Mutating an antibody Fv against prefoldin subunit alpha

The target is prefoldin subunit alpha from the TACK group: MSEDNIAFLQSLYKYLLDEYNRLNLLKSDLERSIETLKALSKSSEENIGPLILPISTFISLFVEAAKAREVLVLMGGNVYAKMGPEEALKQMKERLEEVNEGIREVSNNLAKVQIELENAQRMVRRAR

The starting Fv, numbered sequentially along each chain, is: VH: QVQLQQPGAEVVKPGASVRLSCKASGYNFNYFPLNWVKQRPGQGLEWIGNILPLLDKINHNEKFKSKATLTADTSSSTAYMQLSSLTSDDSAVYYCARDADPRSYPAYWGQGTTLTVSS VL: DVQMTQSPASLSVSVGETVTITCRASENIGDDLAWYQQKQGKSPQLLVYAASKLAAGVPSRFSGSGSGTQYSLKINSLQSEDFGSYYCQHSKSSHSTFGSGTKLEIK

A model of the two together, with the target as the first chain:
Amino acid sequence: MSEDNIAFLQSLYKYLLDEYNRLNLLKSDLERSIETLKALSKSSEENIGPLILPISTFISLFVEAAKAREVLVLMGGNVYAKMGPEEALKQMKERLEEVNEGIREVSNNLAKVQIELENAQRMVRRAR
Amino acid sequence: QVQLQQPGAEVVKPGASVRLSCKASGYNFNYFPLNWVKQRPGQGLEWIGNILPLLDKINHNEKFKSKATLTADTSSSTAYMQLSSLTSDDSAVYYCARDADPRSYPAYWGQGTTLTVSS
Amino acid sequence: DVQMTQSPASLSVSVGETVTITCRASENIGDDLAWYQQKQGKSPQLLVYAASKLAAGVPSRFSGSGSGTQYSLKINSLQSEDFGSYYCQHSKSSHSTFGSGTKLEIK
């Protein structure tokens, strides 16, 4: 009974922690996208640069100047939409807010589960 | 022993709403997801959704998202499902079911409530 | 969402025969697969969970197998009490899907 409750709470905690980590990785990716898009949106120039474009772990391109009129935004299912940097920025900020709300929800749930787990563990120790 | 108590039958008129109940005993109600399942006469099982009372976490089958509202009252260890805008398609047996363990599958089932939507 | 295709839809068999019911998932679901028995007018009962683990009190003539996208429920040496409907289920904490069911009838 109380051991089953502890096992369930531990499993639930691990599930929530994995989700928390996934959302934070997504948040970091969105934040990098937003910073790049801000730079593109502030520049009304045809060319931007210099840029370092990663190709793989082992190699990156050094590009002295590029024309960046539009970007490709992943919409899901390997489908991309072409749009200007200002529209892309709006979409990335909206996605970031959704991710931040998810992180707040998961963080709150982690705290609730941790409190319940500590209470359950305290009751077992007191009975011993 | 885990027990889930449901009323045997409900009769309602089209267009109305109904709230079905599932009273739990024999376990800590807060810690386990409670599922709702629909079965029309002569047809298979459809998962409606679940609720985890500890976290107020609700998941729905998309098909039922606007039809069913899941709630739980932890003080009475009772789960509720409200069905809105009833039609004859909502006439079915509705089960509540608790998972067996944390990774789990519904293992403890109520006897079901037979809902009849009749003019 | 995961789609579950269950076959056959019905079987007419005799006591003592061995039966296999199959379930195919639209994507890899690992061991997140369960099997249920439902007798006429009764609530479903869990037979197998985690694809292959027998639920408490279930006779050893029942067995589950499979992984990835293909799963089977096998009933060795059918008994008269085994007739009824059988369902597979993919279940995660956030979503669940039942197969369409298999009706097992006396020949």

All structures and outcomes here come from computer prediction, not from an assay.

In step 1, grafting three heavy-chain mutations onto the starting design, tyrosine 31 to phenylalanine, leucine 54 to histidine and proline 102 to glycine, loosens its predicted grip. Glycine should make CDR-H3 more flexible, but neither version settles into a reliable position on the target, so contacts cannot explain the loss. The start remains the working design.

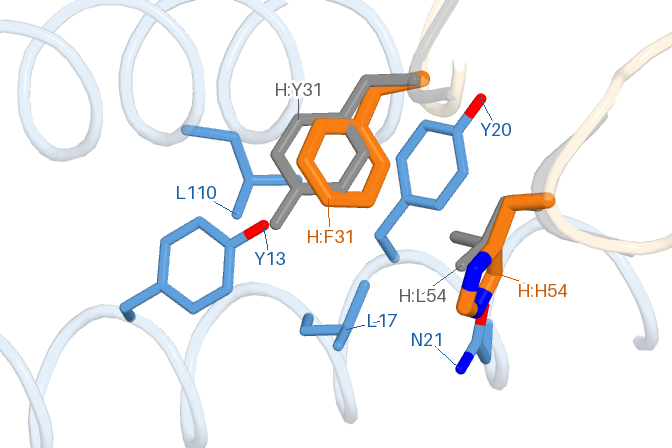
Heavy Tyr31 to Phe and Leu54 to His near target Tyr13, Leu17 and Tyr20, with the old binder overlaid on the new pose, old side chains gray, new ones orange and target residues blue. These views use one predicted model apiece and draw its polar contacts as dashes; the discussion ignores those that don't recur across predictions.

Step 2 changes heavy leucine 54 to aspartate, heavy proline 102 to isoleucine and light serine 93 to methionine, and binding is expected to fall. CDR-H2 gains a charge and CDR-L3 a nonpolar side chain, but placement stays uncertain and the set is dropped.

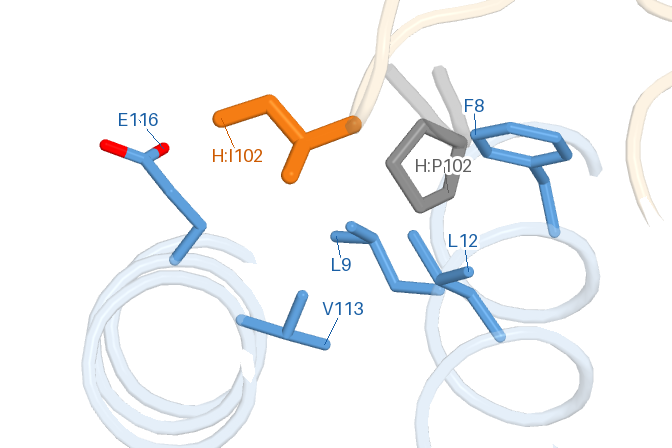
Heavy Pro102 to Ile near target Phe8, Leu9 and Leu12, with the old binder overlaid on the new pose.

In step 3, changing heavy tyrosine 31 to leucine, leucine 55 to glutamate and proline 102 to isoleucine leaves the modelled hold looser. CDR-H1 loses an aromatic ring and CDR-H2 trades a nonpolar side chain for an acid. There are no dependable contacts to interpret, and none is kept.

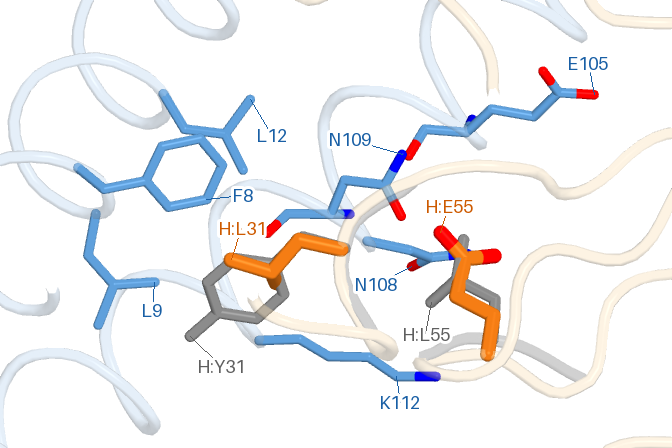
Heavy Tyr31 to Leu and Leu55 to Glu near target Phe8, Asn109 and Lys112, with the old binder overlaid on the new pose.

Engineered alone into the working design in step 4, heavy proline 102 to serine weakens predicted binding. Proline's ring restricts the backbone, so CDR-H3 may miss its stiffness or its nonpolar surface, though without a settled pose this is a guess. Proline stays.

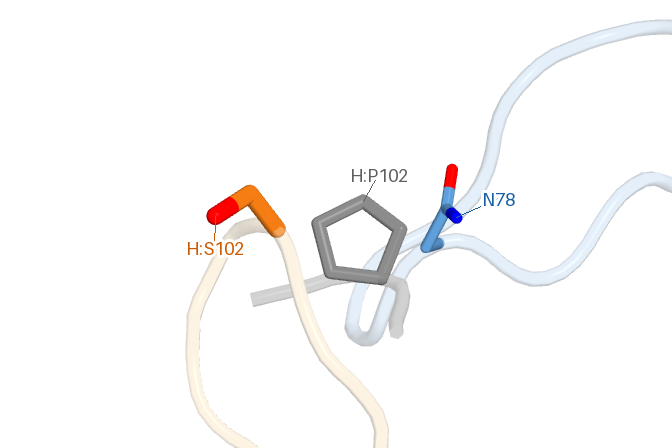
Heavy Pro102 to Ser near target Asn78, with the old binder overlaid on the new pose.

Step 5 tries heavy tyrosine 31 to phenylalanine, phenylalanine 32 to tyrosine and leucine 52 to glutamate, and the computed outcome is negative for binding. A hydroxyl moves one position along CDR-H1 while CDR-H2 gains a charge. The interface remains undefined, and the set is discarded.

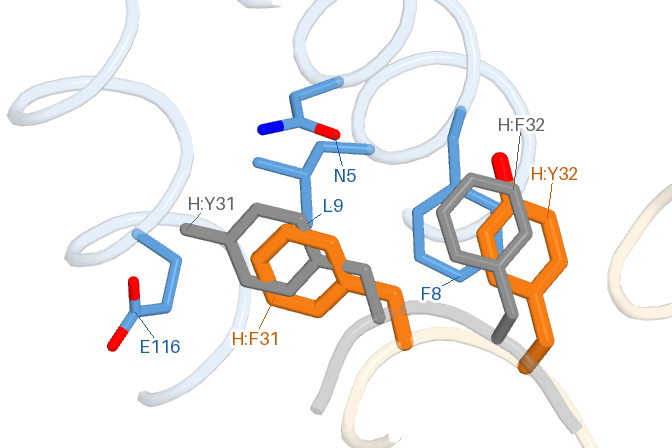
Heavy Tyr31 to Phe and Phe32 to Tyr near target Asn5, Phe8, Leu9 and Glu116.

With heavy asparagine 28 to aspartate in step 6, the binder is predicted to track the working design closely. This CDR-H1 side chain keeps its shape and gains a negative charge, which does not anchor the antibody. Asparagine stays.

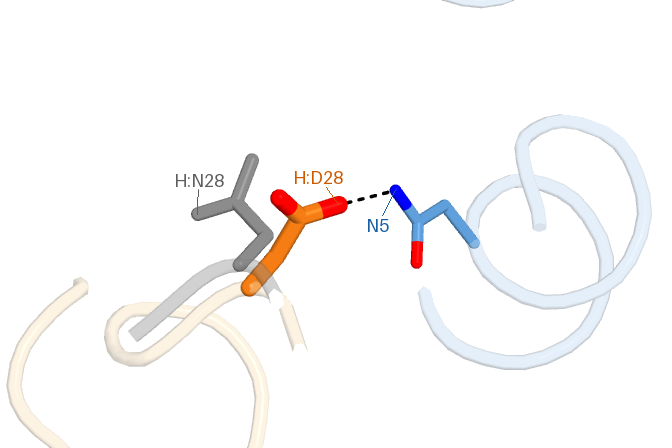
Heavy Asn28 to Asp near target Asn5.

In step 7, grafting on heavy phenylalanine 32 to tyrosine, heavy proline 102 to valine and light lysine 92 to serine loosens the predicted grip. CDR-L3 gives up a positive charge, but no trustworthy pose shows which change matters. The set is dropped.

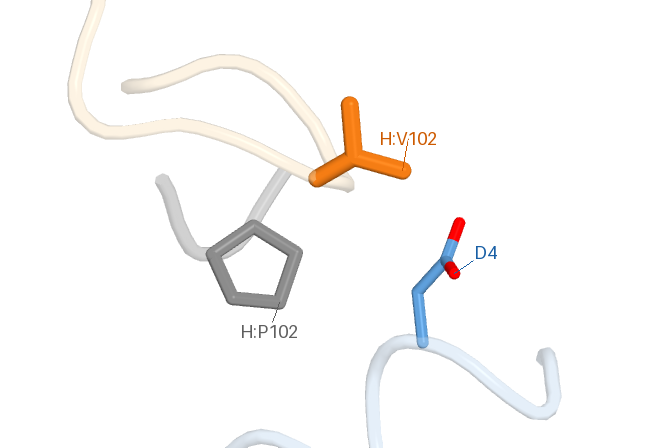
Heavy Pro102 to Val near target Asp4, with the old binder overlaid on the new pose.

For step 8, heavy asparagine 28 to arginine and leucine 54 to valine, binding is expected to hold about level. A long cation in CDR-H1 and a shorter nonpolar group in CDR-H2 leave the placement unresolved, so the start is still the working design.

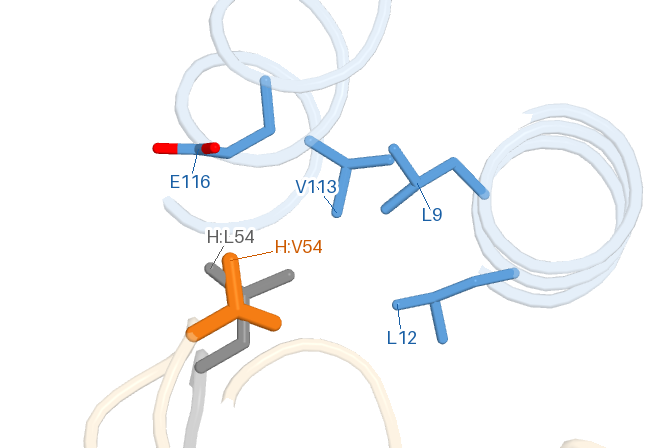
Heavy Leu54 to Val near target Leu9, Leu12, Val113 and Glu116.

In step 9, changing heavy phenylalanine 32 to tyrosine and leucine 52 to tyrosine leaves the predicted hold tighter, and both are carried forward. A defined pose now appears. Heavy Tyr32 rests against target Phe8, while heavy Tyr52 grazes target Phe8 and Leu12. Tyrosine plausibly suits this nonpolar patch of helix, since its ring can cover the surface while its hydroxyl tolerates water. Heavy Tyr32 was also in the losing sets of steps 5 and 7, so its company seems to matter, and the credit goes to the pair.

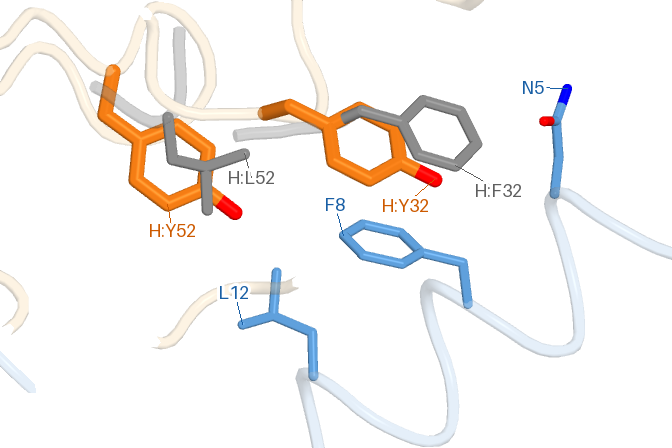
Heavy Phe32 to Tyr and Leu52 to Tyr near target Asn5, Phe8 and Leu12.

Engineered into the new working design in step 10, heavy tyrosine 31 to tryptophan, tyrosine 32 to aspartate and leucine 55 to methionine weaken predicted binding sharply. The pose dissolves, and the set is rejected. In the working design, heavy Tyr31 lies against target Asn5, Phe8, Leu9 and Glu116 and hydrogen bonds to that glutamate. Heavy Leu55 meets target Asn109 and makes a backbone hydrogen bond with target Lys112. Tryptophan may be too bulky for the Tyr31 site, and aspartate would put a charge where a ring covered target Phe8, but neither is tested alone.

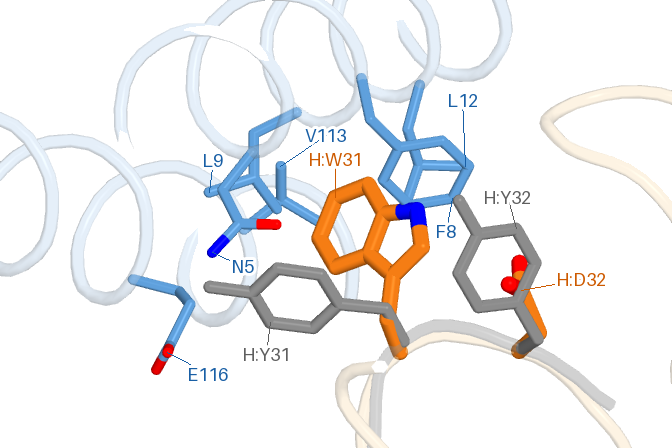
Heavy Tyr31 to Trp and Tyr32 to Asp near target Phe8, Leu9 and Glu116, with the variant overlaid on the earlier pose.

Step 11 tries heavy tyrosine 31 to leucine, tyrosine 52 to arginine and leucine 55 to glycine, and the computed outcome is strongly negative for binding. Again the pose is lost and nothing is kept. Leucine cannot hydrogen bond to target Glu116 through its side chain, arginine brings charge toward target Phe8 and Leu12, and glycine has no side chain to set against target Asn109. Any of these could contribute.

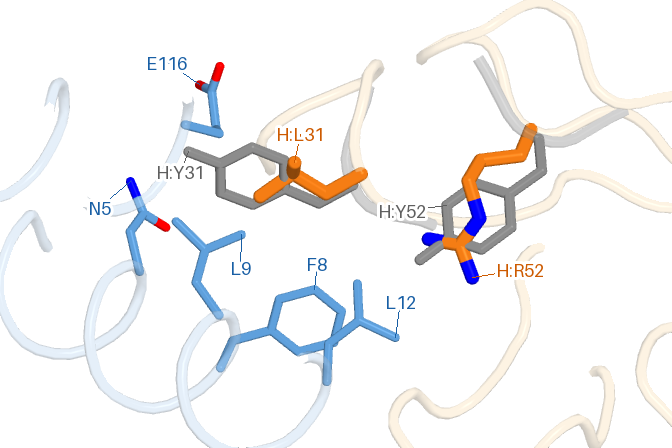
Heavy Tyr31 to Leu and Tyr52 to Arg near target Phe8, Leu12 and Glu116, with the variant overlaid on the earlier pose.

With heavy asparagine 28 to threonine in step 12, the binder is predicted to outbind the working design, and the mutation is adopted. The asparagine has no lasting contact, whereas threonine hydrogen bonds to target Asn5. Farther away, heavy Pro102 gains packing against target Ser11 and Tyr15, and light Ser93 gains a hydrogen bond to target Tyr15. The short, hydroxyl-bearing side chain may help seat the whole antibody along the helix.

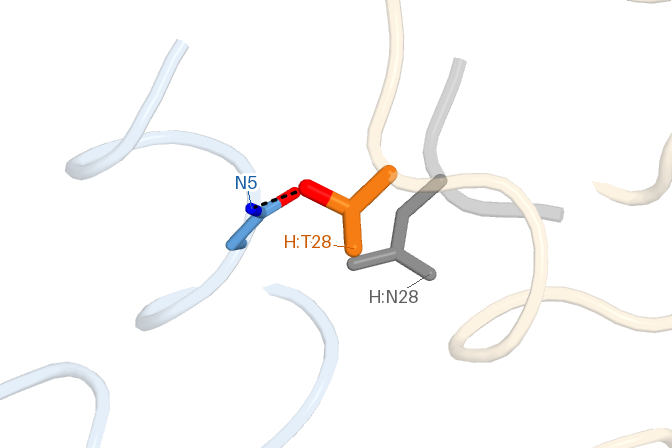
Heavy Asn28 to Thr near target Asn5.

In step 13, grafting on heavy threonine 28 to isoleucine, tyrosine 32 to isoleucine and proline 102 to lysine greatly loosens the predicted grip. No reliable pose survives, and the set is discarded. In the working design, heavy Thr28 and Tyr32 both hydrogen bond to target Asn5, which isoleucine side chains cannot do. Heavy Pro102 nestles among target Phe8, Ser11, Leu12 and Tyr15, an uncharged surface that probably suits lysine poorly.

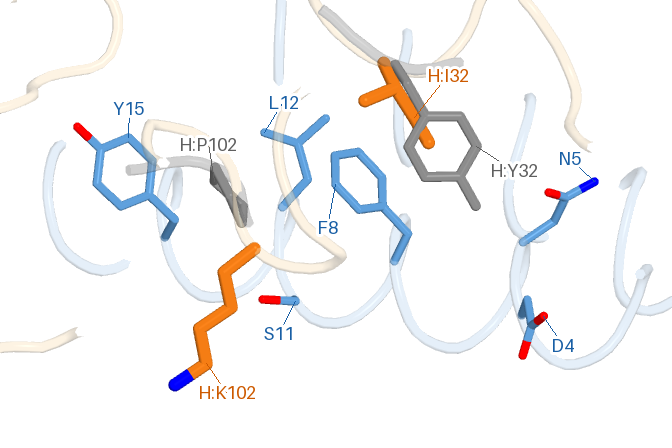
Heavy Pro102 to Lys and Tyr32 to Ile near target Asn5, Phe8, Leu12 and Tyr15, with the variant overlaid on the earlier pose.

For step 14, heavy lysine 57 to serine, proline 102 to valine and serine 104 to histidine, binding is expected to rise, and all three join the working design. The contacts do not explain the gain. Heavy Val102 packs against the same target residues as proline, and heavy His104, like the serine before it, finds no steady partner. The salt bridge from heavy Lys57 to target Glu105 disappears, as does the bond from light Ser93 to target Tyr15. Valine may fit its patch better in this pose, but it is not isolated here and was part of the losing set in step 7.

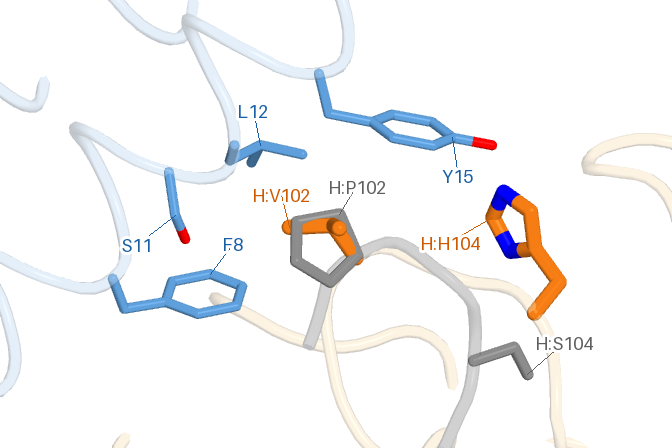
Heavy Pro102 to Val and Ser104 to His near target Phe8, Ser11, Leu12 and Tyr15.

In step 15, changing heavy proline 53 to valine and light serine 94 to lysine leaves the modelled hold tighter, and both are kept. Neither original residue has a stable contact, nor does heavy Val53. Light Lys94, however, reaches from CDR-L3 to form a salt bridge with target Glu105, the acid that lost its partner in step 14. That pairing is the likelier explanation, though valine could help by reshaping CDR-H2.

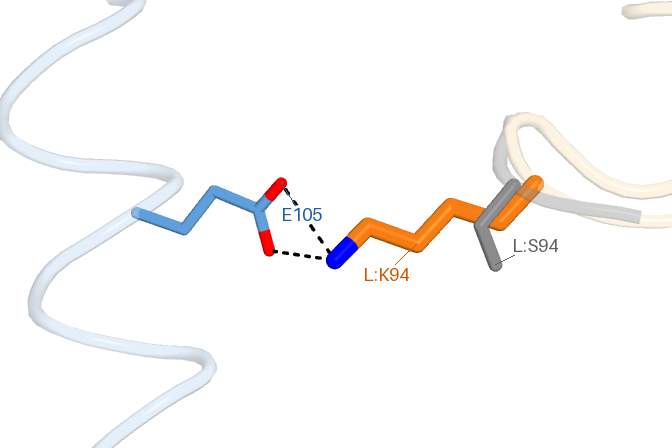
Light Ser94 to Lys near target Glu105.

Engineered into the working design in step 16, heavy tyrosine 52 to serine, valine 102 to isoleucine and histidine 104 to glutamine weaken predicted binding, and are dropped. Heavy Ile102 keeps valine's partners. But serine loses the tyrosine's glancing contact with target Phe8 and Leu12, and glutamine loses the faint one that histidine by now makes with target Tyr15. The salt bridge between heavy Asp56 and target Lys112 also goes. Rings that only skim the target may still help position their neighbors.

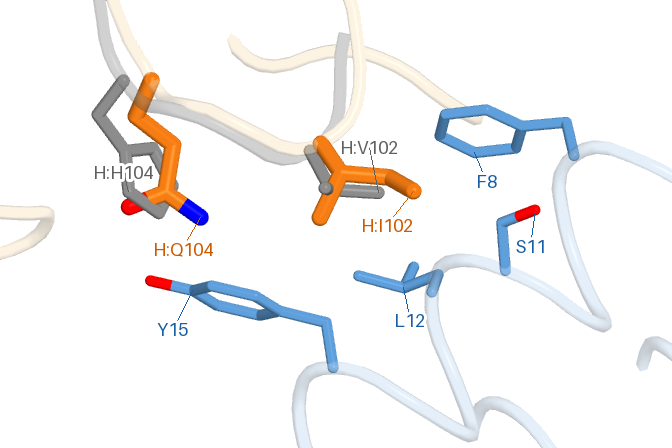
Heavy Val102 to Ile and His104 to Gln near target Phe8, Ser11, Leu12 and Tyr15.

The best design overall is the one from step 15, carrying heavy Thr28, Tyr32, Tyr52, Val53, Ser57, Val102 and His104, plus light Lys94. It is predicted to bind far better than the start, with moderate confidence in the interface.

Its sequence is: VH: QVQLQQPGAEVVKPGASVRLSCKASGYTFNYYPLNWVKQRPGQGLEWIGNIYVLLDSINHNEKFKSKATLTADTSSSTAYMQLSSLTSDDSAVYYCARDADVRHYPAYWGQGTTLTVSS VL: DVQMTQSPASLSVSVGETVTITCRASENIGDDLAWYQQKQGKSPQLLVYAASKLAAGVPSRFSGSGSGTQYSLKINSLQSEDFGSYYCQHSKSKHSTFGSGTKLEIK

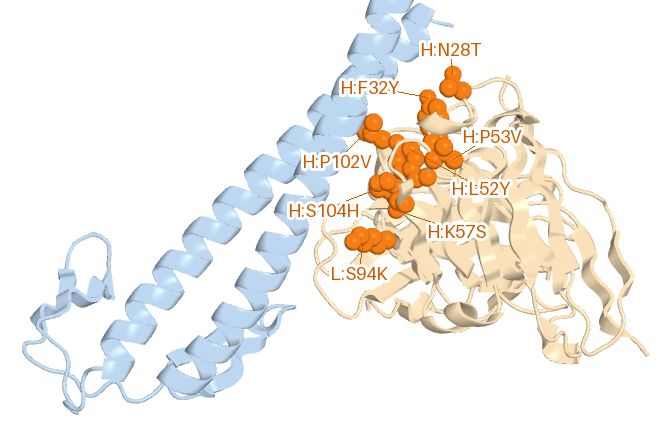
The whole final complex, with the target pale blue, the binder pale orange and side chains that differ from the start as orange spheres.

For this target, the predictions favor covering the helical patch around its Phe8 and Leu12 with uncharged side chains: tyrosines at heavy 31 and 32, another at the margin at heavy 52, and a compact nonpolar residue such as valine at heavy 102. Around that patch they favor hydrogen bonds, from threonine at heavy 28 to target Asn5 and from heavy Tyr31 to target Glu116. On the other target helix, the favored design sets leucines at heavy 54 and 55 against target Glu116 and Asn109, and matches charges, heavy Asp56 with target Lys112 and light Lys94 with target Glu105. The predictions disfavor putting charge at heavy 32, 52 or 102 and replacing heavy Tyr31 or Leu55, although these warnings all come from mutations made in groups.